# Designing a minibinder against an acyl dehydratase

The target is an acyl dehydratase from Chloroflexota.

Target sequence: MCETMLGSLPALTMKITEQQLYDYADVSQDTNPLHLDKEFAETTTFGDRIAHGMLTLSLIYEMMTSQFGLDWIESGSLKVRFKGPAYIGDVIESYGKVEKWHEERNRRFIECSVGIINGRDNQEIITGTAKLQIDLLAASLNN

Starting binder: QDIKEEWKEAVRENGSGETIRIAAKYFAAYLKQHGEIVEEEDEDEDEDDEEVVLDNKTFKATVTARAIF

A model of the two together, with the target as the first chain:
């Protein structure tokens, strides 16, 4: 019951593909040519198309959902900063750690540090904090 | 709210790749409907970091800097 509450979250990886960018643009209606038009993107300081920031952020959501399930979906909050790009062909990796938690009545409040590292250059492209609550009474009744 | 229920169903089915697609869909729809972009009036040109705050419970999102990402 002890140290496992302060452990690392399961890291996930995702390879950025051109198809992912088209799919995300369709769903989000974010058709900024920076993400979709190679010739346009080549004229920018990025030099090539980059993944939408919110697409890369979704890997953190997947990591949190994998670890915390419905509690993350119901109560989670996230505060992040975007630090750099992910290009097509890059493999990005999430990381996270439960930093602290406390209990109050029938709820456990959990705070995690989270982020994403781009394997191309080992730079953090997202850093931040994720918080959630576990309803201990509902969890015992539904598990 | 349909998207939140779709996400819950994907979790129940253990589809991790499916969950990523649903998360992207969730973000897109939510920001379109409930996103808020907060601009600083003092024009802090030296800070380029984009900060995003997301709250699953309220389905609210706040973007505090103009992101290109």

Every structure and binding effect described here is a computational prediction, not a measurement.

## 1. S16A and V53A

Q: Do S16A and V53A improve the starting binder, our first baseline?

A: No, they are predicted to make it worse. Binder S16, in a loop, only grazes target E62, while V53, on strand 2, rests against target K79. The variant has no reliable pose, so neither substitution can be singled out.

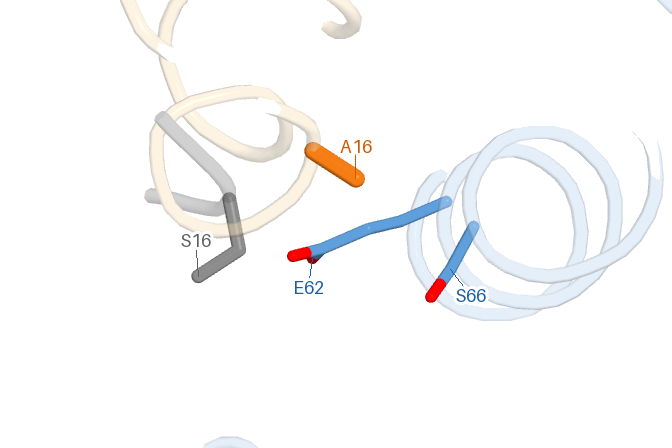
S16A near target E62 and S66, with the old side chain gray, the new one orange and target residues blue. Only one of the repeated predictions is pictured each time, with dashes for its possible hydrogen bonds; the text follows the consensus of the predictions, so the two can differ.

## 2. D49H and D55E

Q: True or false: the D49H/D55E variant binds less tightly than the baseline.

A: True, according to the prediction. Binder loop residue D49 has no lasting target contact, and D55 only brushes target G76 and S77. Such sparse contacts don't explain why the variant cannot be placed with confidence.

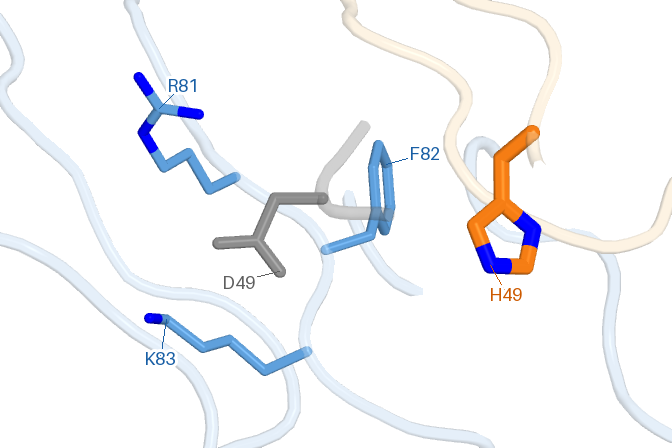
D49H, overlaid on the earlier pose, near target R81, F82 and K83.

## 3. A24V and F69Q

Q: Is binding enhanced by A24V with F69Q?

A: No, predicted binding is essentially unaltered. On binder helix 2, valine keeps alanine's contact with target Y24 and adds S58. At the binder's tail, glutamine gives up phenylalanine's contacts with a patch including target F46, I50 and F82. A gain may be offsetting a loss. The baseline stays.

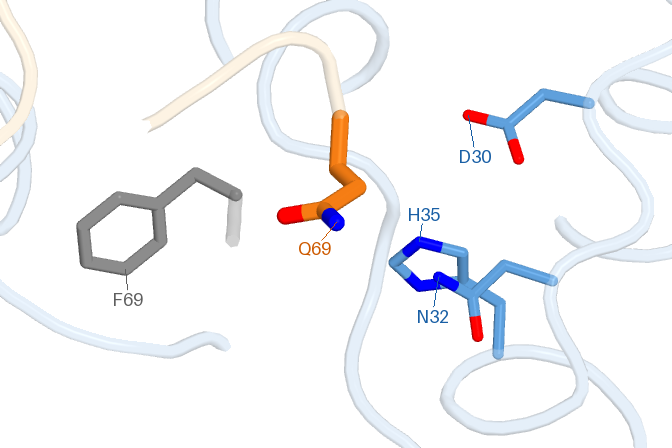
F69Q near target D30, N32 and H35, with the old binder overlaid on the new pose.

## 4. F27Y and N56M

Q: Should the F27Y/N56M variant bind worse than the baseline?

A: Yes, it is expected to, and its pose is uncertain. Binder F27, on helix 2, lies against target M54, L57, S58 and Y61, a largely nonpolar surface that may not welcome a hydroxyl. Binder N56, just after strand 2, hydrogen-bonds to target Y61 and the W72 backbone, which methionine is poorly equipped to do. Either change could be responsible.

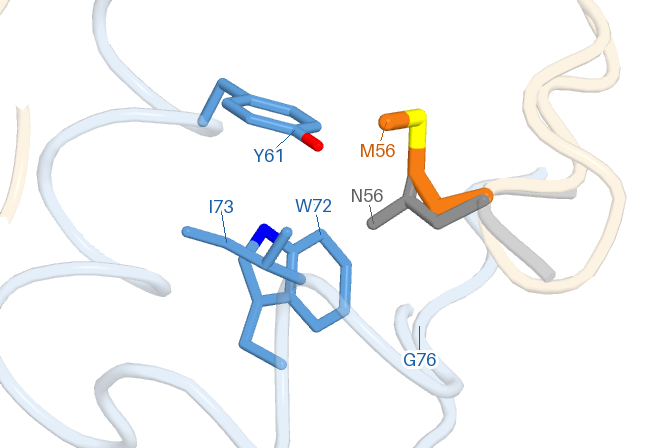
N56M beside target Y61, W72, I73 and G76.

## 5. V52Y and V53G

Q: How do V52Y and V53G affect the favourability of binding?

A: It goes down in the prediction, and no dependable pose emerges. Binder V52 pairs its backbone with target V80 and touches F82, while V53 meets target K79. Tyrosine may crowd this pairing, and flexible glycine may loosen the strand.

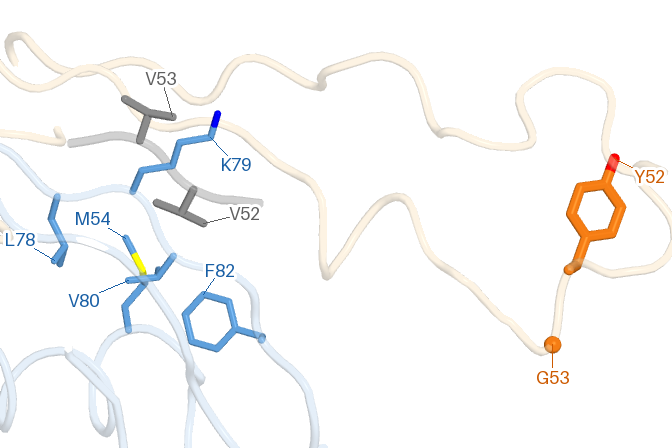
V52Y and V53G, overlaid on the earlier pose, near target M54, K79, V80 and F82.

## 6. E50Q and D55S

Q: Do E50Q and D55S make a better binder?

A: No, a worse one is predicted, with unresolved placement. Binder E50 bonds to target F82 through its backbone, which glutamine could also do, and D55 hardly reaches the target. The contacts offer no clear cause.

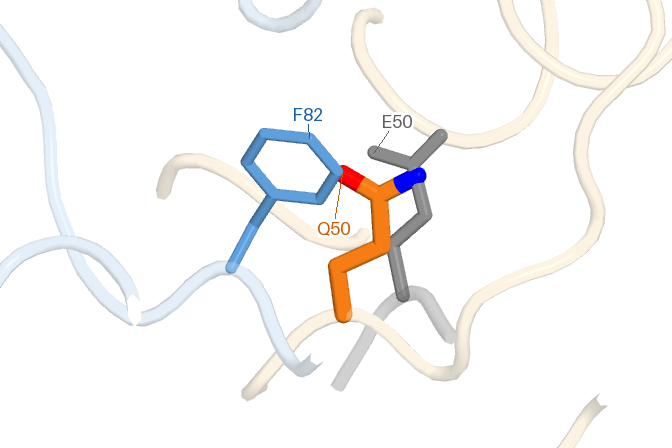
E50Q beside target F82.

## 7. V11E and S16R

Q: True or false: V11E with S16R loosens binding.

A: True, as modelled, and the variant finds no convincing pose. Binder V11, on helix 1, sits against target T65 and L70, where a charge may be costly. S16R adds a long, charged side chain at the interface's edge, and its share is unknown.

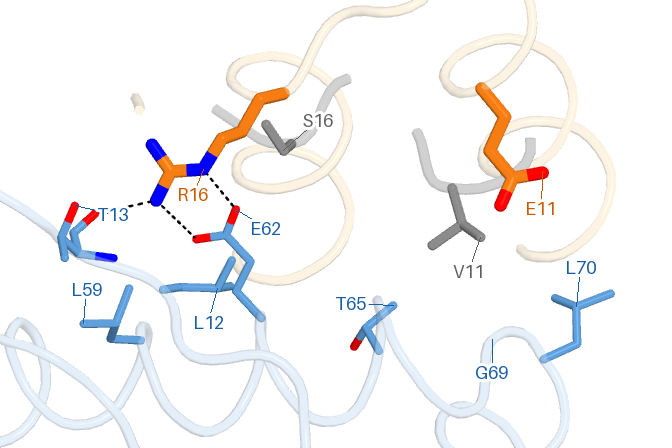
V11E and S16R near target E62, T65, G69 and L70.

## 8. A24V and L54I

Q: Does A24V with L54I enhance binding?

A: Yes, predicted binding is enhanced. Binder position 24 trades its contact with target Y24 for S58, Y61 and E62. On strand 2, I54 keeps leucine's contact with target Y61 and backbone bond to L78, and also reaches L57. Binder W7 gains target T65 and W72, though a few contacts elsewhere disappear.

The branched side chains plausibly fit this surface more snugly, but neither is tested alone. Both carry into the new baseline.

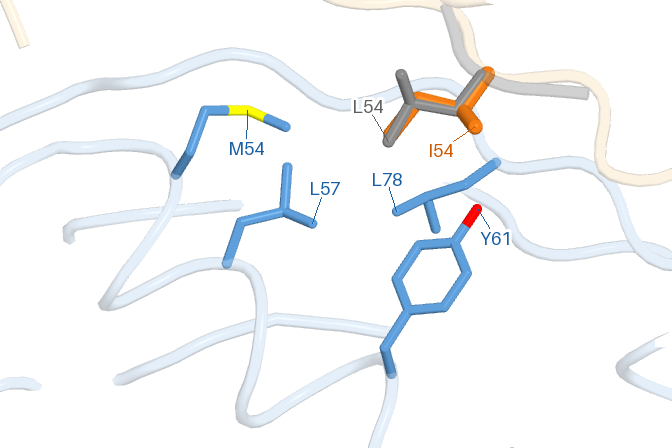
L54I among target M54, L57, Y61 and L78.

## 9. A28L and E50Q

Q: Would we expect A28L with E50Q to bind worse than the baseline?

A: No, it should bind far better. On binder helix 2, A28 touches target M54 and makes a backbone bond to Y24. Leucine drops that bond but spans target M54, L57, S58 and Y61, probably burying more nonpolar surface. Binder Q50 retains the backbone bond to target F82 while losing its other contact there.

The contacts point toward leucine, although E50Q may contribute. This variant becomes the baseline.

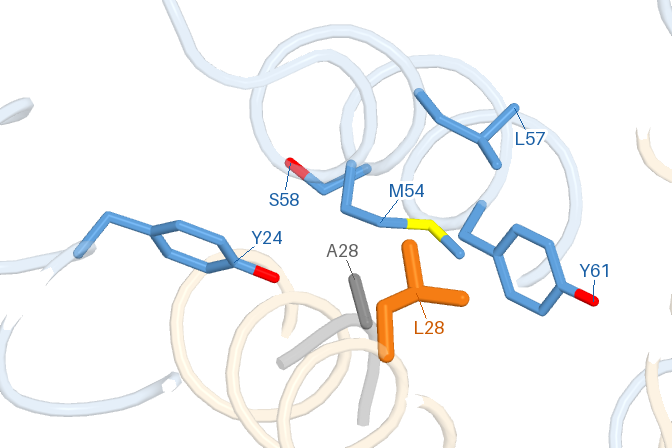
A28L among target Y24, M54, L57, S58 and Y61.

## 10. A29S and F69E

Q: What do A29S and F69E do to the favourability of binding?

A: The computed favourability falls sharply. On binder helix 2, S29 bonds to the backbone of target V27 and S28, but loses alanine's backbone bond to Y24. Glutamate at the tail abandons phenylalanine's contacts with target G53 and F82, and binder L28 loses target M54.

Since the F69Q variant held level, losing the ring may not be the whole explanation. The new charge or the serine could matter.

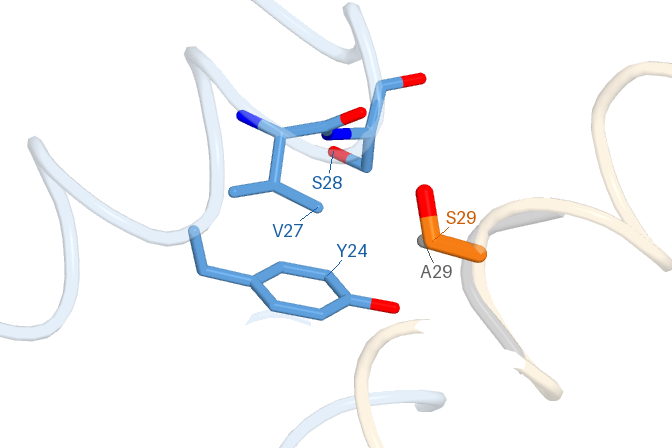
A29S beside target Y24, V27 and S28.

## 11. K4R and N56S

Q: Is the K4R/N56S variant a better binder?

A: No, it is predicted to be far worse. On binder helix 1, R4 replaces lysine's contact with target I73 with a hydrogen bond to its backbone and a salt bridge to E74. Binder S56 keeps the bonds to target G76 but loses those to Y61 and W72. Serine is probably too short to bridge all three, making it the likelier cause.

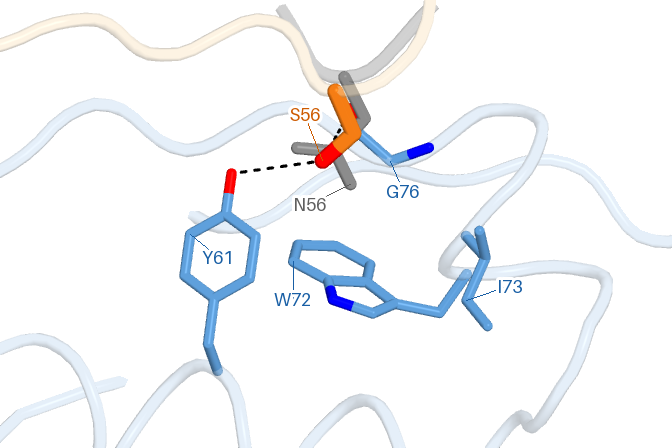
N56S beside target Y61, W72, I73 and G76.

## 12. R21Y and V53L

Q: True or false: R21Y with V53L binds less tightly than the baseline.

A: True, and the predicted drop is large. Binder R21, on helix 2, forms a salt bridge with target E62 and bonds to the T13 backbone. Tyrosine loses both, gaining a hydrogen bond to target Q20. Binder L53 still touches target K79, so the lost charge pairing is the more apparent cost, though leucine also favors strands less than valine does.

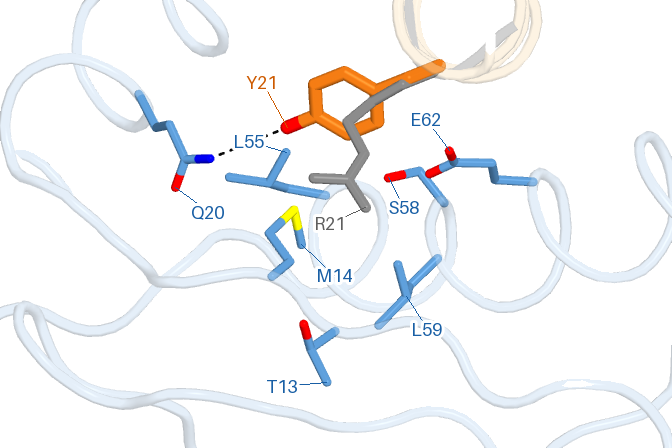
R21Y near target T13, M14, Q20 and E62.

## 13. I20P and V52I

Q: Is binding strengthened by I20P with V52I?

A: No, it is greatly diminished in the model. Binder I20 rests against target E62 and T65, whereas proline makes no stable contact. Neighbouring R21 also loses target T13 and M14, suggesting that the start of helix 2 is disturbed. Binder I52 keeps valine's contacts and adds target M54, so it looks the less likely culprit.

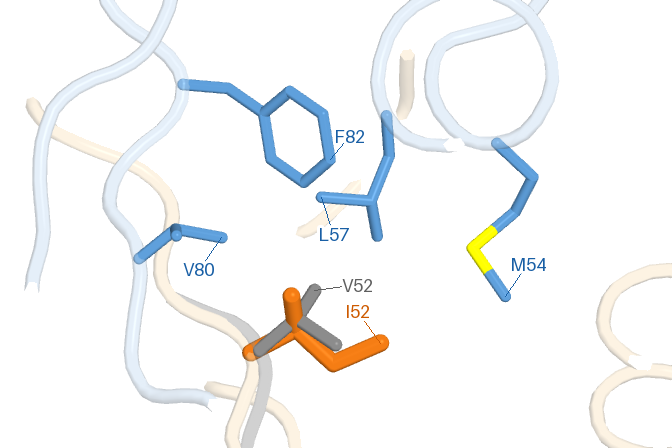
V52I among target M54, L57, V80 and F82.

## 14. E51Q and I54P

Q: Should E51Q with I54P bind worse than the baseline?

A: Yes, far worse by prediction, with no trustworthy pose. Binder E51 forms a salt bridge with target K79 that neutral glutamine cannot keep. Binder I54 pairs its backbone with target L78, and proline lacks the amide hydrogen used in strand pairing. Both could undermine strand 2's attachment.

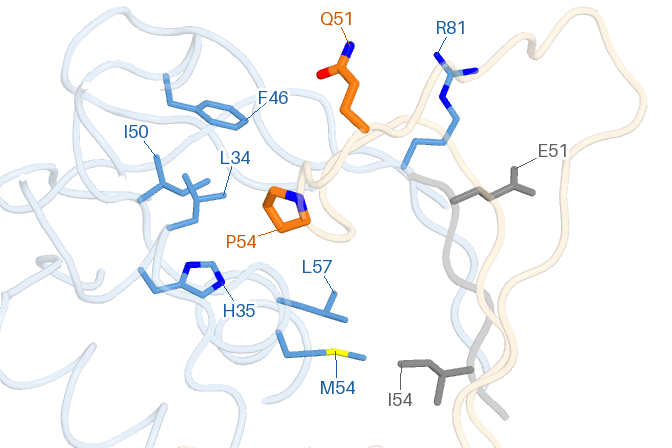
E51Q and I54P, overlaid on the earlier pose, near target M54, L57 and R81.

## 15. K32Q and I68F

Q: How does the favourability of binding respond to K32Q and I68F?

A: It is predicted to rise. On binder helix 2, glutamine exchanges lysine's salt bridge with target D30 for hydrogen bonds to D30 and Y24. In the tail, I68 only skims target N32 and L34, whereas F68 settles against M54. Binder F69 also gains a backbone bond to target G53.

A better-anchored tail and the paired hydrogen bonds may both help. The two substitutions join the baseline.

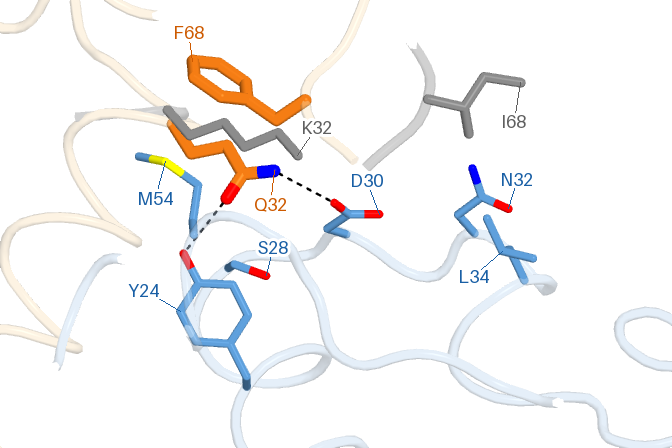
K32Q and I68F near target Y24, D30, N32, L34 and M54.

## 16. N56P and K60L

Q: Do N56P and K60L make this a better binder?

A: No, the prediction is much worse, and the pose is indeterminate. Proline cannot reproduce binder N56's hydrogen bonds to target Y61, W72 and G76. Binder K60, on strand 3, has no persistent target contact, though replacing it could affect the fold. All three variants replacing N56 fare worse, each with a second substitution.

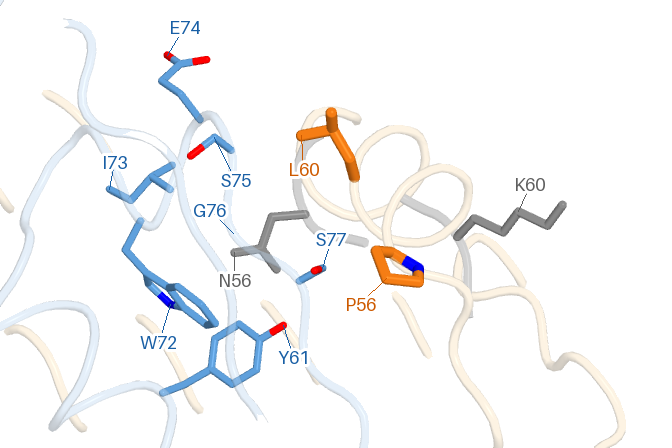
N56P and K60L, overlaid on the earlier pose, near target Y61, W72 and G76.

## What this target wants from a binder

The best design is variant 15, carrying A24V, A28L, K32Q, E50Q, L54I and I68F. It has a confidently modelled interface and is predicted to bind far better than the start.

Final binder: QDIKEEWKEAVRENGSGETIRIAVKYFLAYLQQHGEIVEEEDEDEDEDDQEVVIDNKTFKATVTARAFF

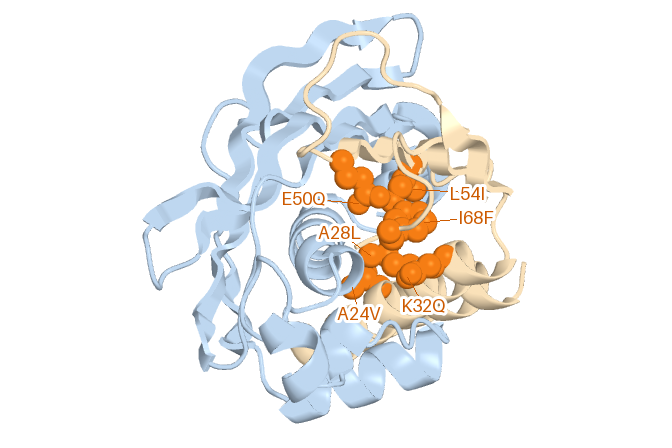
The final complex, with the target pale blue, the binder pale orange and side chains changed from the start as orange spheres.

Although substitutions were only tested in pairs, the predictions favor nonpolar side chains over target M54, L57, S58 and Y61, supplied by binder V24, F27, L28, I54 and F68. Binder W7, V11 and I20 extend this cover toward target T65, L70 and I73.

They also favor an intact strand, with binder positions 50, 52 and 54 pairing with the backbone of target F82, V80 and L78. Around it, the preferred polar partners are binder N56 for target Y61, W72 and G76, binder R21 for target E62, binder E51 for target K79 and R81, and binder Q32 for target Y24 and D30.

The results argue against proline at binder positions 20, 54 and 56, glycine in the pairing strand, negative charge at 11 or 69, and giving up the polar contacts of R21 or N56.